# Fitting an antibody to a strand and a helix

A protein surface that mixes β-strands with a helix poses an awkward chemical problem. Backbone groups, charged side chains and greasy patches sit close together, and a binder must replace the water it strips from each with a suitable partner. Here that surface belongs to a YdgH/BhsA/McbA-like domain-containing protein from Thorsellia anophelis, and the binder is an antibody Fv.

The target: MNFFKIGLVMALTFMFSSVWAAELVEVQNGQRIGSIVESSHNGIEEGLARIAIQADEMGGKSYRITGINDNENGSFNIFAEVYR

The starting Fv: VH: QVQLVQSGAEVKKPGSSVKVSCKASGGNFSNGALGWVRQAPGQGLEWVGSVMPFDGSTNYARKFQGRVTITADKSSNIAYMELTSLRFEDTAVYYCAREVYQKSGSSTIYYSNSLAVWGQGTTVTVSS VL: QSALTQPPSASGSPGQSVTISCTGTYNNIGNNNYVSWYQQHAGKVPKLMIFEVNKRPSGVPDRFSGSKSGNTASLTVSGLQAEDEADYYCSSTDYSTNELVFGGGTKLTVL

A model of the two together, with the target as the first chain:
Amino acid sequence: MNFFKIGLVMALTFMFSSVWAAELVEVQNGQRIGSIVESSHNGIEEGLARIAIQADEMGGKSYRITGINDNENGSFNIFAEVYR
Amino acid sequence: QVQLVQSGAEVKKPGSSVKVSCKASGGNFSNGALGWVRQAPGQGLEWVGSVMPFDGSTNYARKFQGRVTITADKSSNIAYMELTSLRFEDTAVYYCAREVYQKSGSSTIYYSNSLAVWGQGTTVTVSS
Amino acid sequence: QSALTQPPSASGSPGQSVTISCTGTYNNIGNNNYVSWYQQHAGKVPKLMIFEVNKRPSGVPDRFSGSKSGNTASLTVSGLQAEDEADYYCSSTDYSTNELVFGGGTKLTVL
Repeated sequence: MNFFKIGLVMALTFMFSSVWAAELVEVQNGQRIGSIVESSHNGIEEGLARIAIQADEMGGKSYRITGINDNENGSFNIFAEVYR
Repeated sequence: QVQLVQSGAEVKKPGSSVKVSCKASGGNFSNGALGWVRQAPGQGLEWVGSVMPFDGSTNYARKFQGRVTITADKSSNIAYMELTSLRFEDTAVYYCAREVYQKSGSSTIYYSNSLAVWGQGTTVTVSS
Repeated sequence: QSALTQPPSASGSPGQSVTISCTGTYNNIGNNNYVSWYQQHAGKVPKLMIFEVNKRPSGVPDRFSGSKSGNTASLTVSGLQAEDEADYYCSSTDYSTNELVFGGGTKLTVL
């Protein structure tokens, strides 16, 4: 693999990480702009990924998971707050 | 269909306290913030504060910090706003209101920081 | 007074368009901040007309539109009708104080 491709991939990754990705945080670190409720039917990991996407689409810079409830039918409700 | 029904009008003396209730029916009481907005006679809208019923977290306008307590009781679907050390200028109609919600895809609901559903208002008059 | 500045009044004739401005700062309008607009008829509760700058709740006619540029948000009412006569308030969340703030209101008169 030539080092030019390695440099381009790292640069693109940095650009996405620094501009468009809402950051998962453990405490509120900004102004609350809204909240998300995600119904996860295919495991918690898929639901967490959809929350990250939704937080970014809402213009959030960060988000915090505030709760996870078992629906007792193989699905979960996942709750997040979104900050700017 | 979410509905918000507030407690009745109150007449209070300066220095006393008032506690206004807001009962929610329909929808999901725990999800989305519940805000309190007041309007003095002939004046505009003024935000007092909000509560997230899911975890009880609050956010108060600095003007009211130290005099206001906003709570939510998930078991009864009732939110409360208590304002202490009342002054003549606290005379107003006090509204509760809920955030607008939207669906995203088939599995996601989100709430925006804008107030779509409003209670009928509670008139609080502070008079000697 | 109000953190957001609106003209105290606006007017138009039936069928015309009117635009109501809402001017704030970088911290409440100018950054990627969302703006909402509320309509209030005399003696009635406020009604959400616009949220997230330019979105309409269900049941709000498309002759109501919102936009922003720099530190100024705008509500445009096209095809003006008599029932549009009301007070209009803009609102946003201040980035630095974390407070929801309202404009002072604009009384729209239909001539």

All structures and outcomes here are computed rather than measured, so real binding may differ.

H: and L: mark the antibody's heavy and light chains, each numbered sequentially; unprefixed residues belong to the target. Each mutant is built on and compared with the baseline, the best design so far.

## 1. H:M52H

Modeling suggests that H:M52H costs the binder affinity. Methionine and histidine at this CDR-H2 position both only graze R32, S35 and E81, so the contacts don't explain the loss.

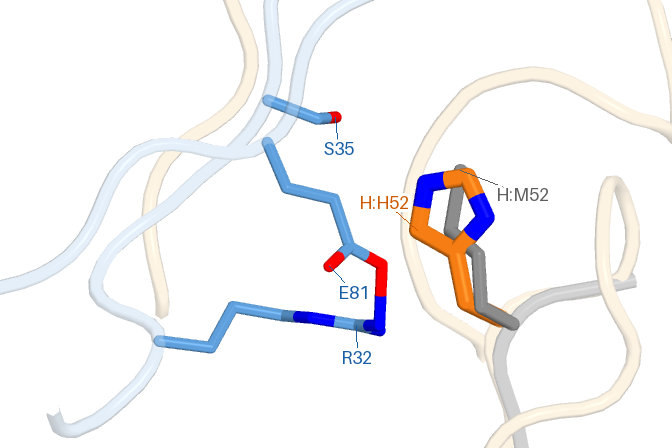
H:M52H near R32, S35 and E81, with the old side chain gray, the new one orange and target residues blue. These views use one predicted model apiece and draw its polar contacts as dashes; the text counts only contacts that most of the models share.

## 2. H:I109N

Once H:I109N is made, the predicted interaction is badly undermined. The isoleucine, in CDR-H3, pairs backbone to backbone with V37; the mutant has no reliable placement. Asparagine favors β-strands less than isoleucine does, which may unsettle that pairing.

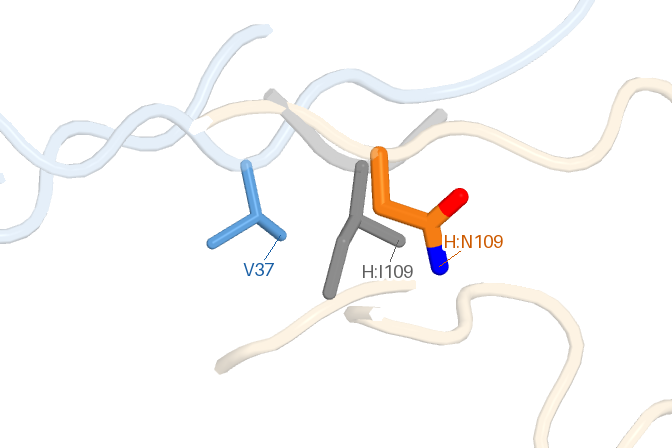
H:I109N beside V37.

## 3. H:A33L and H:I109N

Swap in H:A33L and H:I109N, and the model gives a far weaker binder. H:A33 in CDR-H1 only brushes R32, and the complex is again too uncertain to read. H:I109N does comparable damage alone, so we learn only that leucine brings no rescue.

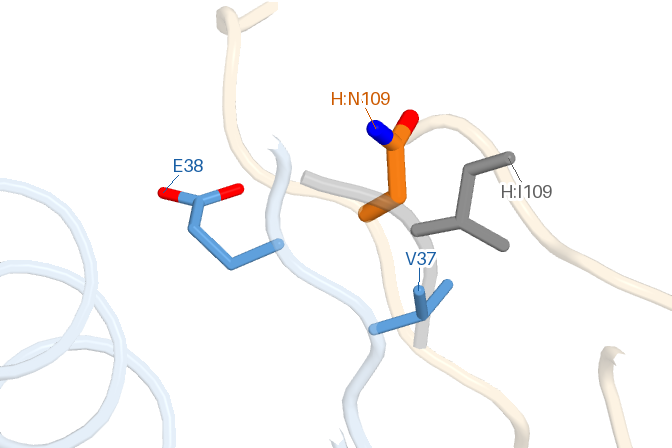
H:I109N in the double mutant, with V37 and E38.

## 4. H:N31I

With H:N31I, predicted binding is diminished. This CDR-H1 residue keeps its contact with V37 and adds F79, while H:M52 settles against R32. Isoleucine looks well matched to that greasy patch, and the contacts leave the decline unexplained.

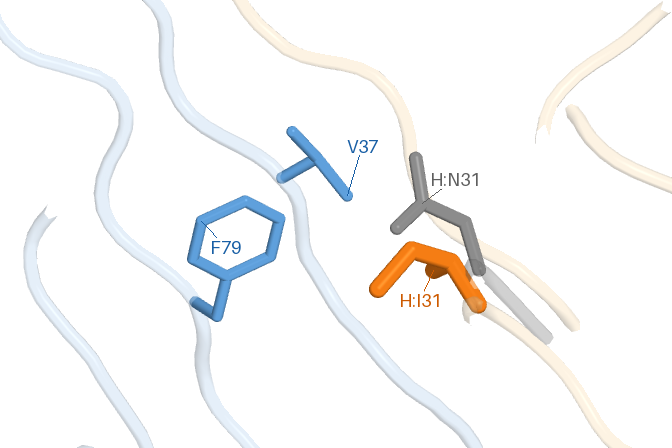
H:N31I with V37 and F79.

## 5. H:G32S

As I read the prediction, H:G32S is a loss for binding. Glycine skims R32 and S35, whereas serine holds no lasting contact. H:N31 gains F79, but L:N98 leaves Q31. CDR-H1 may need a backbone shape that comes more easily to glycine.

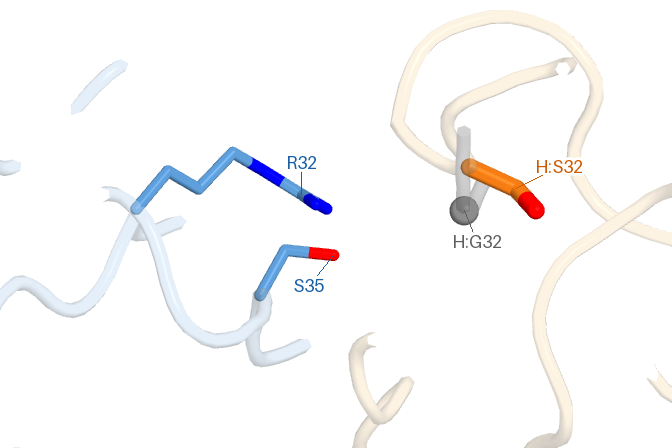
H:G32S near R32 and S35.

## 6. H:S107Q and H:Y110N

When H:S107Q and H:Y110N are introduced, the modeled complex is much weaker. In the baseline CDR-H3, H:S107 hydrogen-bonds to E38, R50 and the S39 backbone, while H:Y110 rests on I36 and the helix residues Q54 and M58. The mutant has no dependable binding geometry, and the two swaps' effects can't be separated.

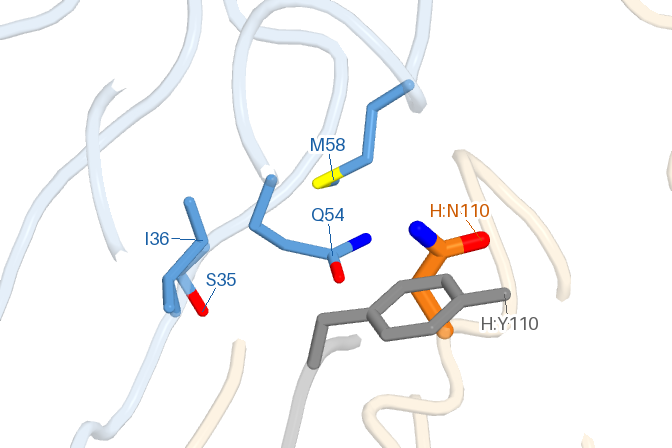
H:Y110N with S35, I36, Q54 and M58, the mutant laid onto the earlier design's pose.

## 7. H:S107K

Modeling suggests that H:S107K sharply lowers affinity. Serine's hydrogen-bond network gives way to a complex the model cannot place with confidence. Lysine could in principle pair with E38, but it is probably too long here, and R50 would repel it.

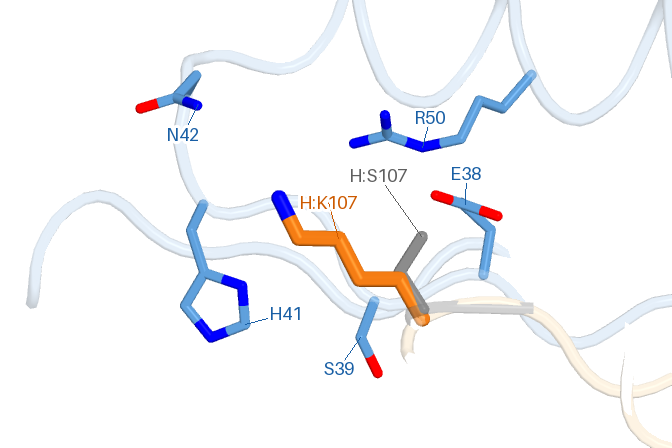
H:S107K among E38, S39, H41, N42 and R50.

## 8. L:N32Y and L:T93S

Once L:N32Y and L:T93S are made, the predicted interaction is strengthened. In CDR-L1, tyrosine trades a backbone hydrogen bond to R84 for contact with both I33 and R84, a natural role for an aromatic ring. In CDR-L3, serine touches Q31 more lightly than threonine does. L:N31 also picks up hydrogen bonds to R84, and H:Y111 nestles against S35. The swaps share the credit, and both enter the baseline.

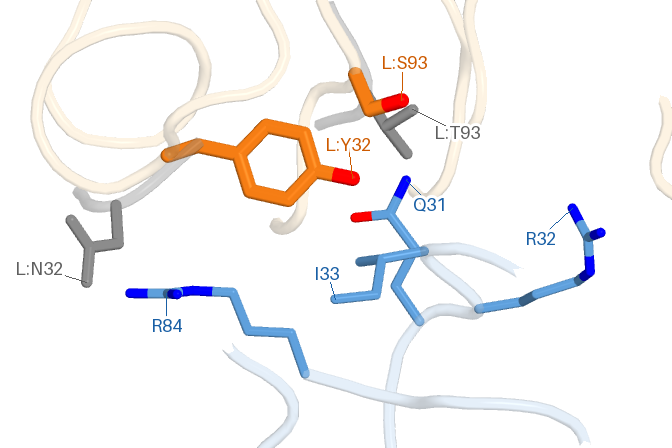
L:N32Y and L:T93S with Q31, R32, I33 and R84.

## 9. L:Y95Q

Swap in L:Y95Q and the binder ends up stronger in the model. The CDR-L3 tyrosine by now only grazes Q31; glutamine lies against R84, and L:S93 and L:N98 gain hydrogen bonds to Q31. A slimmer, neutral side chain may let the loop seat better. This becomes the baseline.

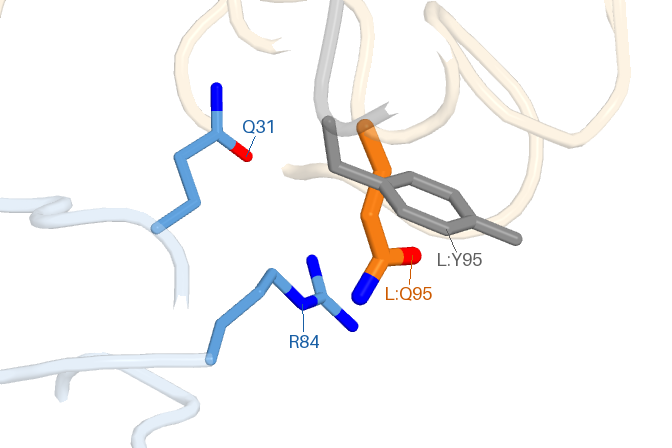
L:Y95Q with Q31 and R84.

## 10. L:Y34V

With L:Y34V, computed binding falls. This CDR-L1 tyrosine leans on M58 and hydrogen-bonds to its backbone. Valine, short and lacking a hydroxyl, keeps neither contact, which likely explains the loss. Farther off, H:D55 loses its salt bridge with R64 and sits near the like-charged E81.

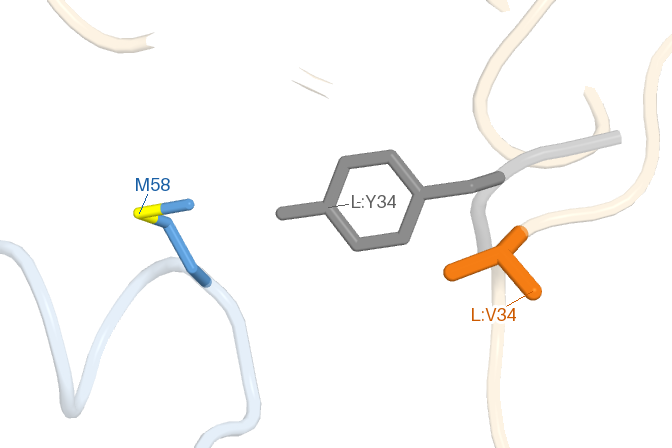
L:Y34V beside M58.

## 11. H:S107N

I read H:S107N as a non-event for predicted binding. Asparagine gives up the hydrogen bonds to E38 and R50 but sits against S39 and preserves their backbone pairing. That pairing may matter more than serine's hydroxyl. The baseline stands.

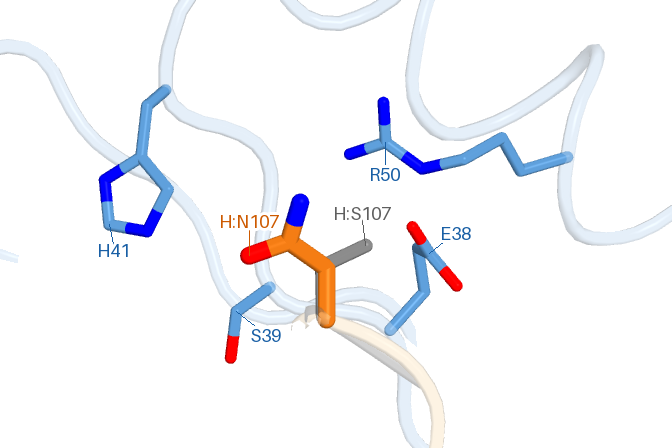
H:S107N with E38, S39, H41 and R50.

## 12. H:D55P

When H:D55P is introduced, the modeled complex is about as tight as before, and the baseline stays. In CDR-H2, the salt bridge with R64 disappears and proline merely brushes E81. An acid near both residues may gain little overall.

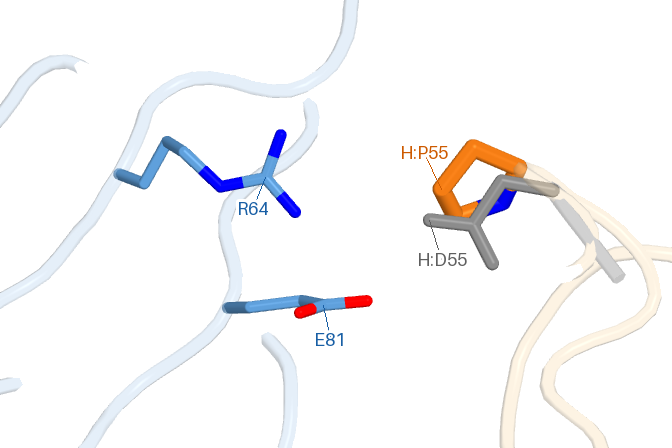
H:D55P near R64 and E81.

## 13. H:S112V

Modeling suggests that the binder retains its affinity with H:S112V. Serine in CDR-H3 lightly touches I33 and G34, and valine adds only a glancing contact with M58. Neither side chain seems to contribute much, and serine stays.

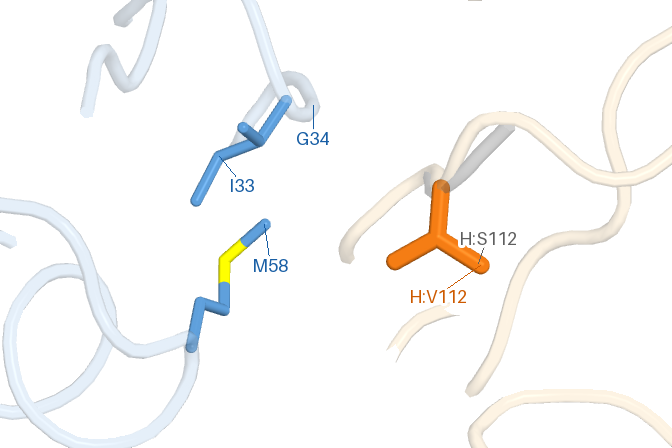
H:S112V with I33, G34 and M58.

## 14. H:A33P

Once H:A33P is made, the predicted interaction is preserved. Proline presses against R32, which alanine only skims, but H:M52 loses that same residue and the H:D55 salt bridge breaks. These and other shifts apparently cancel, leaving the baseline unchanged.

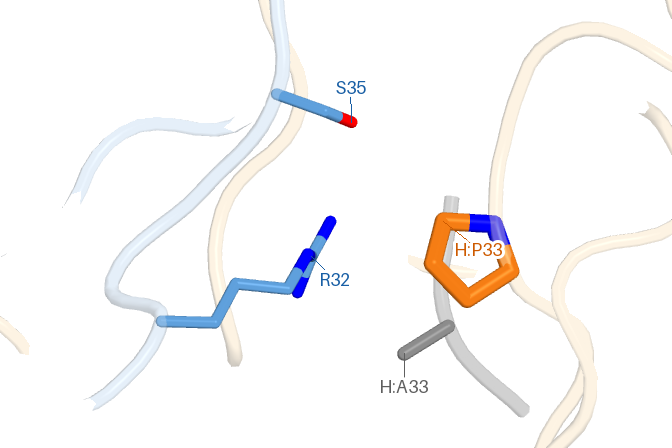
H:A33P near R32 and S35.

## 15. H:S107Y

Swap in H:S107Y and the binder is expected to be weaker. The ring lies against E38, R50 and Q54 and hydrogen-bonds to the R50 backbone, but the S39 pairing is lost. Taken with lysine and asparagine, this suggests that the position needs a side chain compact enough to let the backbones meet.

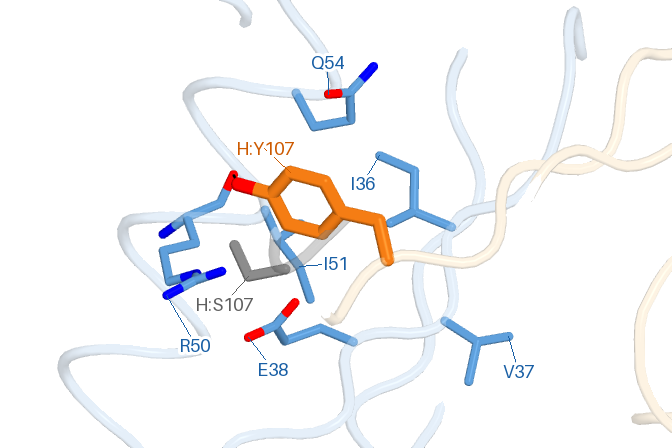
H:S107Y with I36, V37, E38, R50, I51 and Q54, the old binder laid onto the new pose.

## 16. L:N31Q and L:Q95R

With L:N31Q and L:Q95R, predicted binding drops steeply. Position L:31 only grazes R84 before and after, while arginine at L:95 loses glutamine's close contact with it. Repulsion between the arginines is plausible, though neither swap is tested alone.

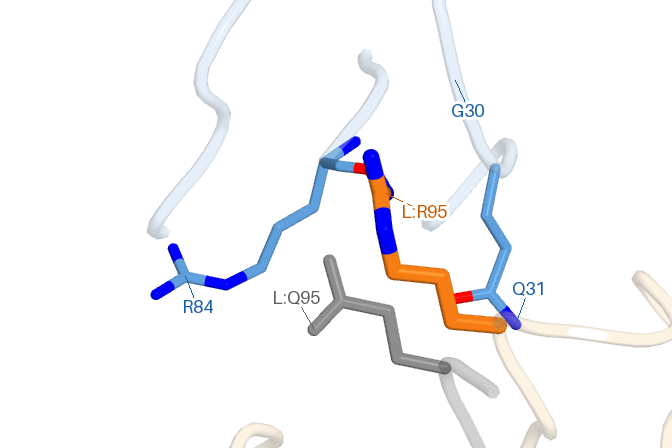
L:Q95R with G30, Q31 and R84.

## 17. H:S112G

To my eye, H:S112G is a gain for predicted binding. Where serine only brushes the strand, glycine makes a backbone hydrogen bond with I33, and the pose shifts.

CDR-H3 slides by one residue: H:S106 now pairs with S39, H:T108 with V37 and H:Y110 with S35, while H:I109 takes over the patch of I36, Q54 and M58. H:S104 loses Q54, and H:F54 leaves F79. Since valine at H:112 changes little, glycine's flexibility or lack of a side chain probably permits the longer pairing. This is the new baseline.

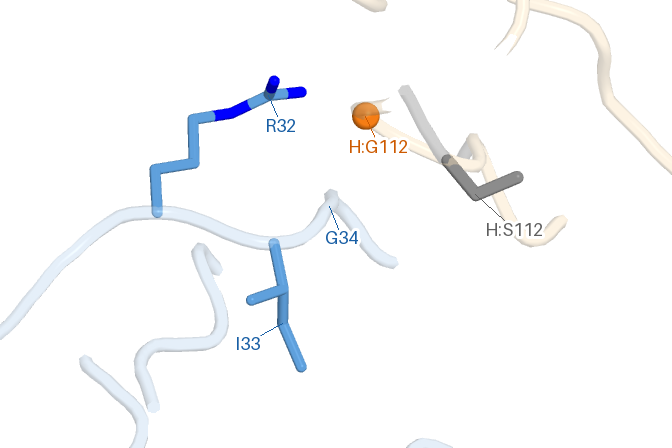
H:S112G with R32, I33 and G34.

## 18. H:Y110K

When H:Y110K is introduced, the modeled complex is far weaker. Tyrosine pairs with the S35 backbone and covers S35 and V37. Lysine instead turns to the helix, hydrogen-bonding to Q54, touching M58 and forming a salt bridge with E57. H:S106 loses its S39 pairing and H:I109 leaves I36. The loop seems to slip back toward its earlier alignment, and the new salt bridge does not compensate.

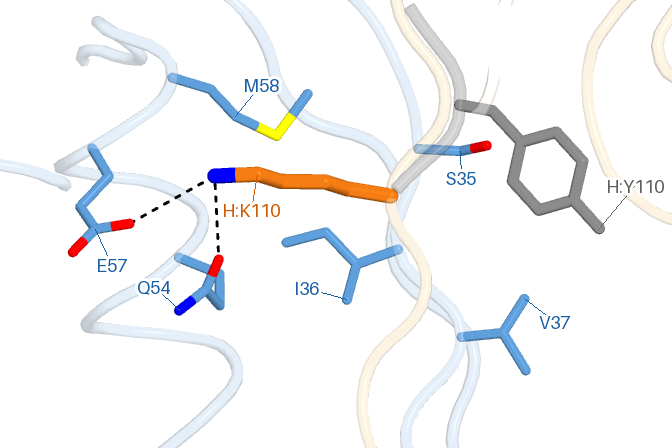
H:Y110K with S35, I36, V37, Q54, E57 and M58.

## What this target wants

The best design is mutant 17, carrying H:S112G, L:N32Y, L:T93S and L:Y95Q. It is predicted to bind far better than the start, with a confidently modeled interface.

Its sequence: VH: QVQLVQSGAEVKKPGSSVKVSCKASGGNFSNGALGWVRQAPGQGLEWVGSVMPFDGSTNYARKFQGRVTITADKSSNIAYMELTSLRFEDTAVYYCAREVYQKSGSSTIYYGNSLAVWGQGTTVTVSS VL: QSALTQPPSASGSPGQSVTISCTGTYNNIGNYNYVSWYQQHAGKVPKLMIFEVNKRPSGVPDRFSGSKSGNTASLTVSGLQAEDEADYYCSSSDQSTNELVFGGGTKLTVL

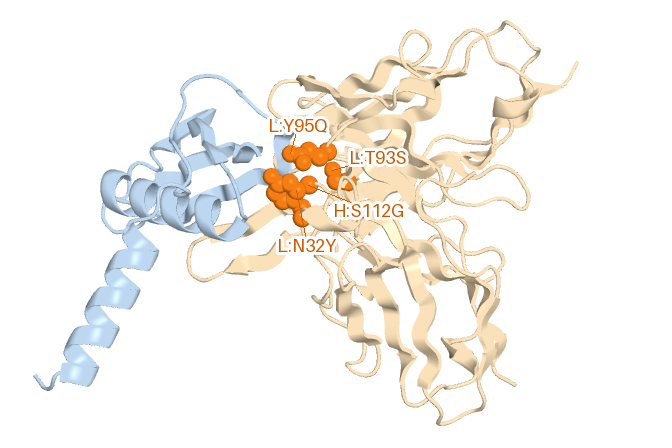
The final complex, with the target pale blue, the binder pale orange and side chains that differ from the start as orange spheres.

Above all, the predictions favor a CDR-H3 that pairs its backbone with the strand from I33 to S39, through H:S106, H:T108, H:Y110 and H:G112. That goes with glycine at H:112, an aromatic at H:110 over S35 and V37, and a branched hydrophobe at H:109 against I36, Q54 and M58. Small, neutral, polar side chains suit H:106 and H:107 beside E38.

Around Q31, I33 and R84, they favor tyrosines at L:32 and L:34, with neutral polar residues at L:93 and L:95. H:E99 keeps its salt bridge with R32, though no mutant tests it, while the one from H:D55 to R64 looks dispensable.

The predictions count against bulk or positive charge at H:107, asparagine at H:109, lysine at H:110, a short side chain at L:34 and possibly another arginine beside R84. In these models, extra side-chain contacts do not make up for lost backbone pairing.